# Nanobody replacements against a Nudix hydrolase domain-containing protein

The target is a Nudix hydrolase domain-containing protein from Pentapetalae.

Target sequence: MENLPLGYRPNVGVCLINSDDQVFVASRLNVPGAWQMPQGGIEEGEEPKLAAIRELREETGIVSAEIIAEVPNWLTYDFPPAVKTKVNRLWGGEWHGQAQKWFLMRLTKDESEVNLATGEAEPEFSEWKWATPEEVIEQAVDYKRPTYEEVMKHFKPYFINEQSAKCKSTKW

Starting nanobody, numbered sequentially along the chain: QLQLVESGGGLVQAGGSMRLSCAASRNFGGGPVGWHRQAPGKQRELVAKILNGKPSYADSVKGRFTISRDNTKNTVYLQMNSLKVEDTAVYYCAALDFSRLQNYWGQGTQVTVSS

Predicted structure:
Amino acid sequence: MENLPLGYRPNVGVCLINSDDQVFVASRLNVPGAWQMPQGGIEEGEEPKLAAIRELREETGIVSAEIIAEVPNWLTYDFPPAVKTKVNRLWGGEWHGQAQKWFLMRLTKDESEVNLATGEAEPEFSEWKWATPEEVIEQAVDYKRPTYEEVMKHFKPYFINEQSAKCKSTKW
Amino acid sequence: QLQLVESGGGLVQAGGSMRLSCAASRNFGGGPVGWHRQAPGKQRELVAKILNGKPSYADSVKGRFTISRDNTKNTVYLQMNSLKVEDTAVYYCAALDFSRLQNYWGQGTQVTVSS
């Protein structure tokens, strides 16, 4: 895995947007209020782009989406300190967290494909919603928030409707 | 949930050999997988692990124990040679599932090395 930082597990994340430049987020099963963008591990020998498509399908049922941009570097976040301490004690390691490749994907059909219980994998999410980029960052768990800030910073130029709306409609 | 089932333990004479097996109910989850042991009155300790296809060992077993993995059967093995009385312990199969941030443990299998 090219340029993967030591002690980080390879992972992908998907920033999925609709025609209104709103972002797909879902709440983790059995963790109320834990809103996040779809994400998951890269399997052995799997290309990051293919992992992103697979994880989106497995977690949400969505297949009608296209990749329009990606963050060029791995973005890392550390596990919560208590988790990191336990993992390293048990495995004698230098584990820090996850390294993620992030992709901007645009929905090419309506949201009727959404199915959080596809049967392809164990369900990850209990509910979903569209959120603004600001809401995505605000509602993220604290150890993931810096990653989400960097993701939105990289993808901001591709949110043309949001930029246009901000310039043209400073009002509601 | 990931279930881990150990087999292969028992009584063996010092200098002898024994092979432990651990079958998983599904893919191990991309993190380290391996063996811990707990001798009477001692803390559980890591014995051997495989991560990204690379084995590593505790100093006390290096050169005598070999860990291997059969990905097609979701099984990990511990070959134990030149066994010593101090190797007597309950051996636990373990795996870290990075997607769920959880460690999974088998119920353990007793290995007793007699002099």

Every structure and outcome here is a model prediction, not an experimental result.

## S99D

Binder S99, in CDR3, only grazes target R9 and R28. The binder bearing S99D is predicted to outperform the starting design and becomes the parent. D99 hydrogen-bonds to target N11 and meets G40, while binder R100 gains a bond to the target's E122 backbone. These contacts seem to outweigh repulsion from target E55 and E124.

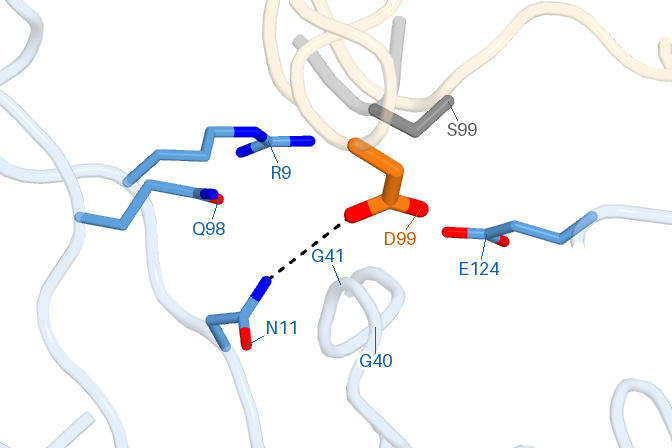
S99D with target R9, N11, G40 and E124; the old side chain is gray, the new one orange and target residues blue. Dashes in these pictures mark polar contacts in a single prediction; the discussion ignores those that don't recur across predictions.

## P32L/L96F

Binder P32 (CDR1) touches target W91, and binder L96 (CDR3) touches target V87 and W91. All told, this variant is predicted to bind far more strongly and becomes the parent. Those contacts persist, F96 adds target F79, and binder D99 and the F98 backbone gain hydrogen bonds to target Q98. Larger nonpolar side chains probably fill this hydrophobic patch better, though neither replacement can be credited alone.

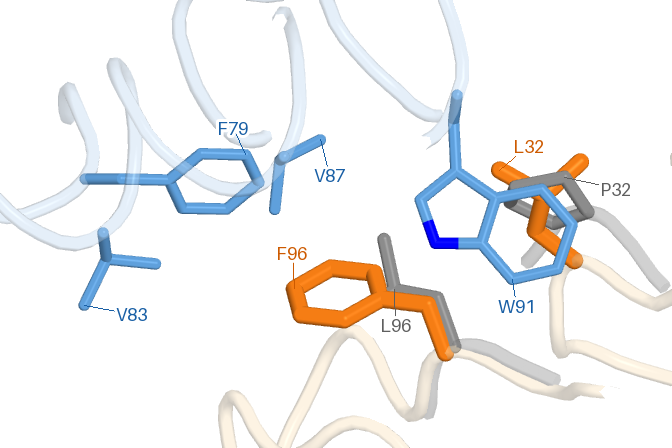
P32L/L96F with target F79, V83, V87 and W91.

## R26K/L32H

In CDR1, binder R26 forms a salt bridge with target E122, and L32 rests against target W91. When R26K/L32H is introduced, the modelled complex is weaker, so the parent stays. K26 preserves the bridge. H32 touches target W91 and W95, while binder F98 loses W95. A polar histidine may disturb this aromatic cluster, but the lysine could also contribute.

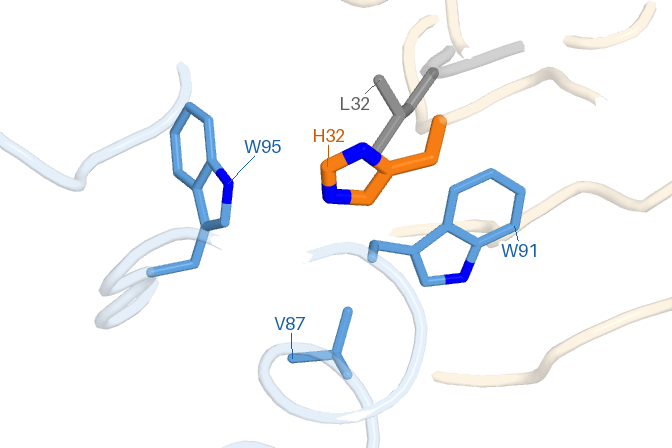
L32H with target V87, W91 and W95.

## R100W

Consider R100W in CDR3. The arginine bonds to the backbone of target E122 and P123 and touches E124, close to the target's positive R28. Predicted affinity is lowered, and the parent is kept. W100 contacts target R28 and V31 and hydrogen-bonds to E124, but the backbone bonds disappear, as does binder Q1's bond to target E122. This acidic loop probably suits arginine's charge and multiple donors better.

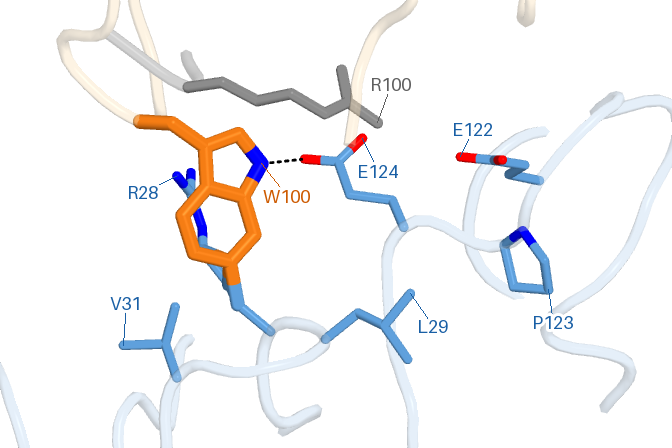
R100W with target R28, V31, E122, P123 and E124.

## G30K/F98R

The backbone of binder G30 (CDR1) bonds to target R9. Binder F98 (CDR3) lies against target R9, F79 and W95, its backbone bonding to Q98. For G30K/F98R, the predicted binding verdict is strongly unfavorable, and neither is kept.

K30 only brushes target R9. R98 bonds to target Q98 but abandons both aromatic partners and brings positive charge near R9. Binder D99 loses a salt bridge to that arginine, and binder F96 loses target W91. Repulsion and lost packing are likely causes, although the replacements cannot be separated.

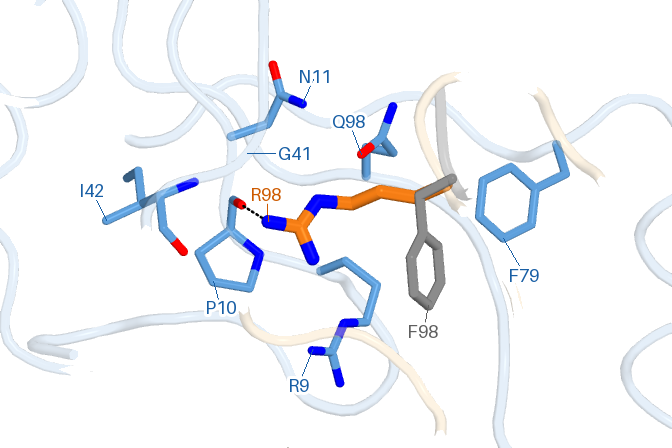
F98R with target R9, F79 and Q98.

## F98V/N103D

In CDR3, binder F98 contacts target R9, F79, W95 and Q98, while binder N103 touches target L90 and hydrogen-bonds to W91. Carrying F98V/N103D, the binder is expected to bind worse than the parent, which stays.

V98 keeps the same neighbors but not the backbone bond, and D103 trades target L90 for a salt bridge with K86. Binder F96 shifts from target W91 to W95, and binder D99 loses its bonds to target R9 and Q98. The new bridge apparently cannot offset these wider CDR3 changes.

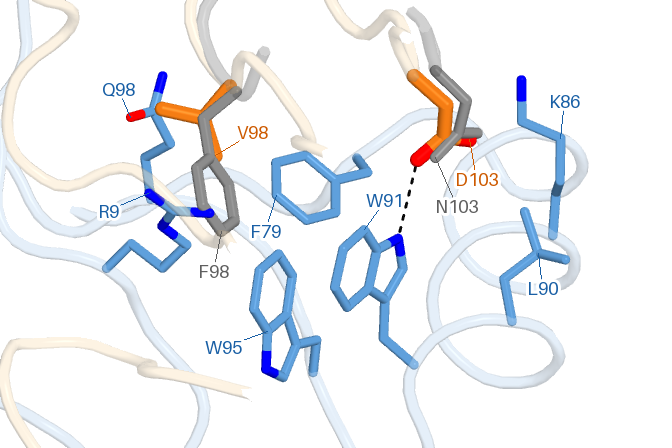
F98V/N103D with target R9, F79, K86, L90, W91 and W95.

## D99R

Binder D99 forms a salt bridge with target R9 and hydrogen bonds with N11, R28, Q39 and Q98. The binder bearing D99R is predicted to underperform the parent and is dropped. Binder R99 and R100 now pair with target E55 and E124, respectively, but the aspartate's network is gone. That network appears to be worth more than the new charge pairs.

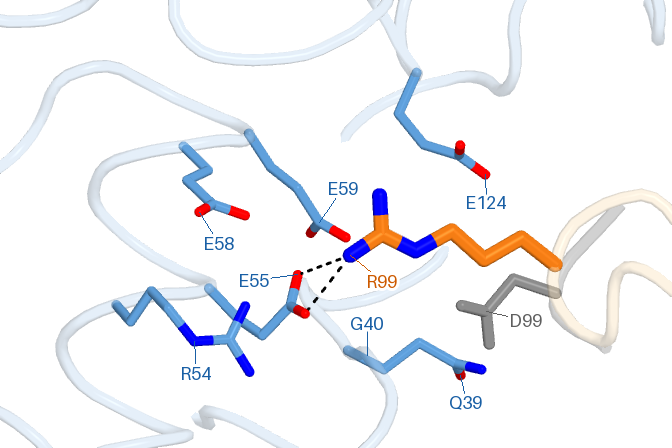
D99R with target Q39, E55 and E124.

## K49Y

Binder K49 (CDR2) lies along target W91 and bonds to its backbone. Overall, the K49Y variant is predicted to bind about as well as the parent, which is retained. Y49 still touches W91 but lacks the hydrogen bond, so ring packing may compensate, or the bond may contribute little.

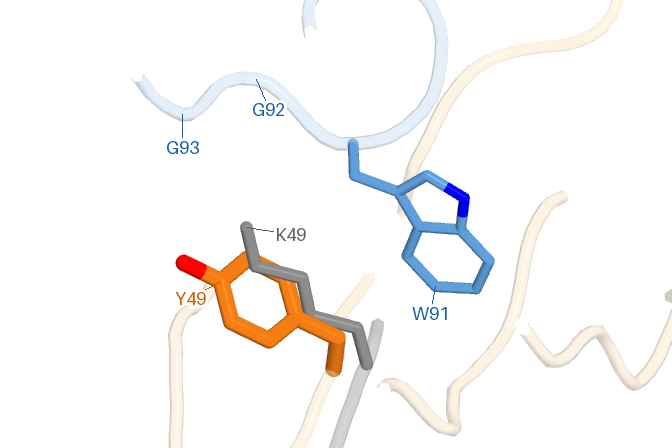
K49Y with target W91, G92 and G93.

## G53A

Binder G53 (CDR2) scarcely reaches target E44. When G53A is introduced, computed binding is essentially no different, and glycine stays. The added methyl meets E44, but so small a contact with a charged side chain probably offers little.

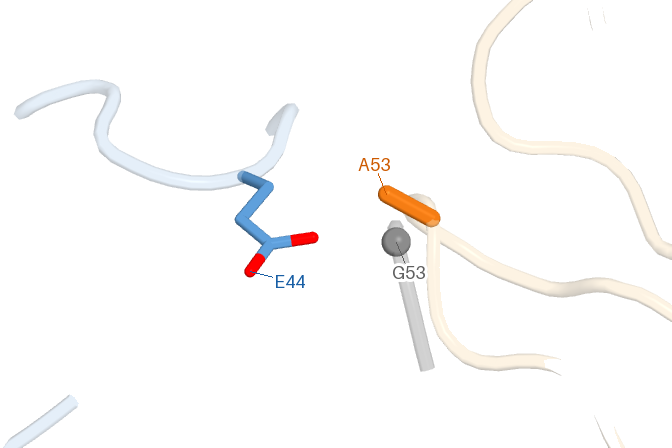
G53A with target E44.

## N52L

Consider N52L in CDR2, where the asparagine skims target P10, I42 and E44. Relative to the parent, predicted affinity is raised, and L52 is carried forward. Leucine settles against target P10, E43 and E44, plausibly covering the proline ring and the nonpolar stems of the glutamates.

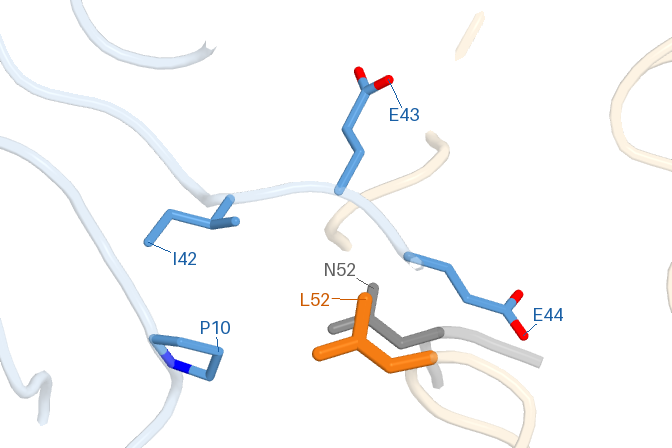
N52L with target P10, I42, E43 and E44.

## G53A beside L52

Binder G53, now next to leucine, still makes only glancing contact with target E44. For G53A in this setting, the predicted binding verdict is neutral, and the parent is unchanged. A53 again meets E44 and binder F98 gains contact with target Q98, with no evident benefit.

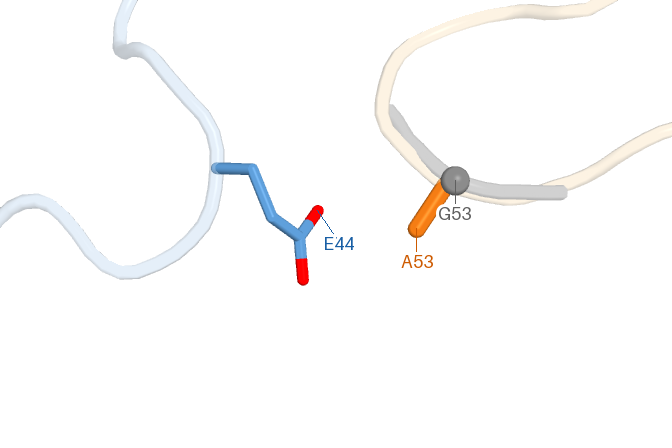
G53A and target E44.

## G30T/V33M

In CDR1, binder G30 bonds to target R9 through its backbone, and V33 grazes target W91. Carrying G30T/V33M, the binder is predicted to bind better and becomes the parent. T30 keeps the backbone bond, adds a side-chain bond to target R9 and touches G41 and E43. M33 remains at the fringe of W91. The contacts suggest a role for threonine's hydroxyl, but no variant isolates either replacement.

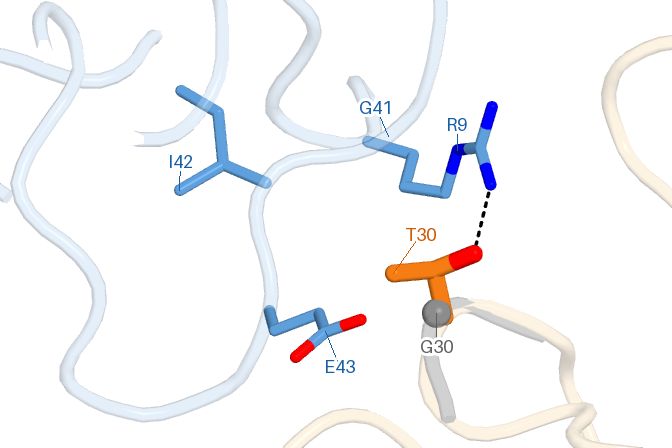
G30T with target R9, G41, I42 and E43.

## D99Y

Binder D99 pairs with target R9 and hydrogen-bonds to R28, Q39 and Q98. The binder bearing D99Y underperforms the parent in the prediction and is set aside. Y99 bonds to target R28 and touches E124, but the links to R9, Q39 and Q98 vanish. Binder F98 and R100 also lose hydrogen bonds. A bulky, neutral ring seems a poor substitute for the compact carboxylate.

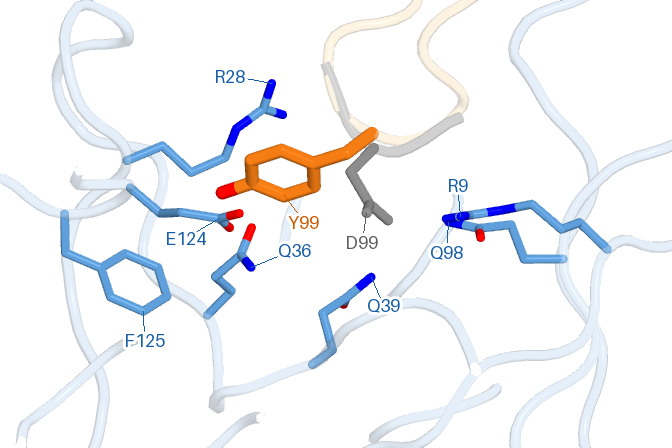
D99Y with target R9, R28, Q39, Q98 and E124.

## F98W/D99G

Binder F98 sits against target R9, F79 and W95, while binder D99 links target R9, R28, Q39 and Q98. All told, this variant is predicted to bind more weakly, so the parent stands. W98 extends to target G97 but loses the backbone bond to Q98, and G99 keeps only its backbone bond to target R28. Losing the carboxylate is a plausible cause, consistent with D99R and D99Y, though tryptophan's own effect is unknown.

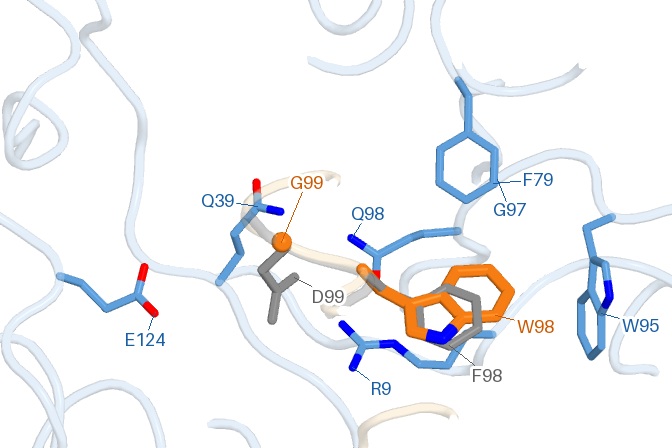
F98W/D99G with target R9, Q39, F79, W95, G97 and Q98.

## R26Y/F96Y

Binder R26 forms a salt bridge with target E122, and binder F96 nestles among target F79, V87 and W91. When R26Y/F96Y is introduced, the modelled complex is weaker, and neither is kept. Y26 touches E122 without the charge pairing, Y96 loses F79, and binder D99 loses its bond to target Q39. The missing charge, a hydroxyl in a nonpolar patch, or both may be responsible.

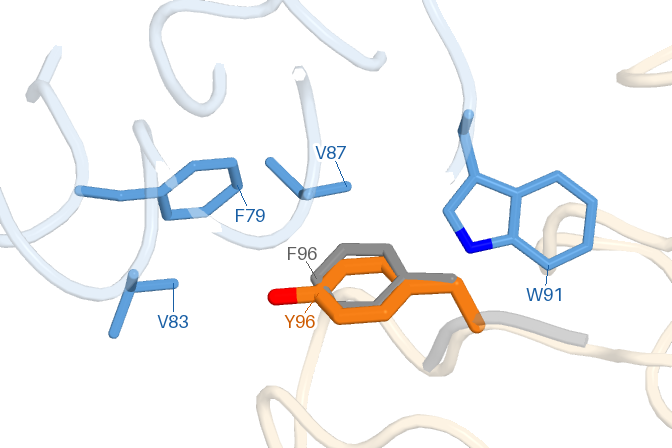
F96Y with target F79, V83, V87 and W91.

## G30T/L32/M33 and the other retained replacements

The best design carries G30T/P32L/V33M/N52L/L96F/S99D. It is predicted to bind far better than the starting nanobody, and its interface is modelled with confidence.

Final sequence: QLQLVESGGGLVQAGGSMRLSCAASRNFGTGLMGWHRQAPGKQRELVAKILLGKPSYADSVKGRFTISRDNTKNTVYLQMNSLKVEDTAVYYCAAFDFDRLQNYWGQGTQVTVSS

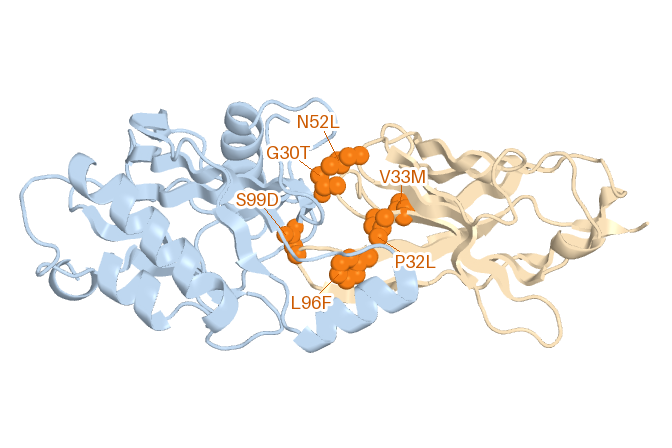
The final complex, with the target pale blue, the binder pale orange and side chains that differ from the start as orange spheres.

## What the predictions favor

The predictions favor hydrophobic coverage of target F79, V87, L90, W91 and W95. Binder L32, F96 and F98 supply it, supported by L51, A94, L101, N103 and framework residues H36, L46 and W105. A separate nonpolar contact, binder L52 against target P10 and E43, helps on its own.

The clearest polar preference is aspartate at binder position 99, joining target R9, Q39 and Q98. Binder T30 offers R9 a small hydrogen-bonding side chain, while binder R26 and R100 complement the target's acidic E122 and E124.

The predictions argue against arginine or tyrosine at binder position 99 and tryptophan at 100. Less certainly, because these replacements come in pairs, they disfavor positive charge near target R9, more polar side chains at binder positions 32 and 96, and loss of the ring at 98. Binder K49Y and G53A are tolerated without predicted gain.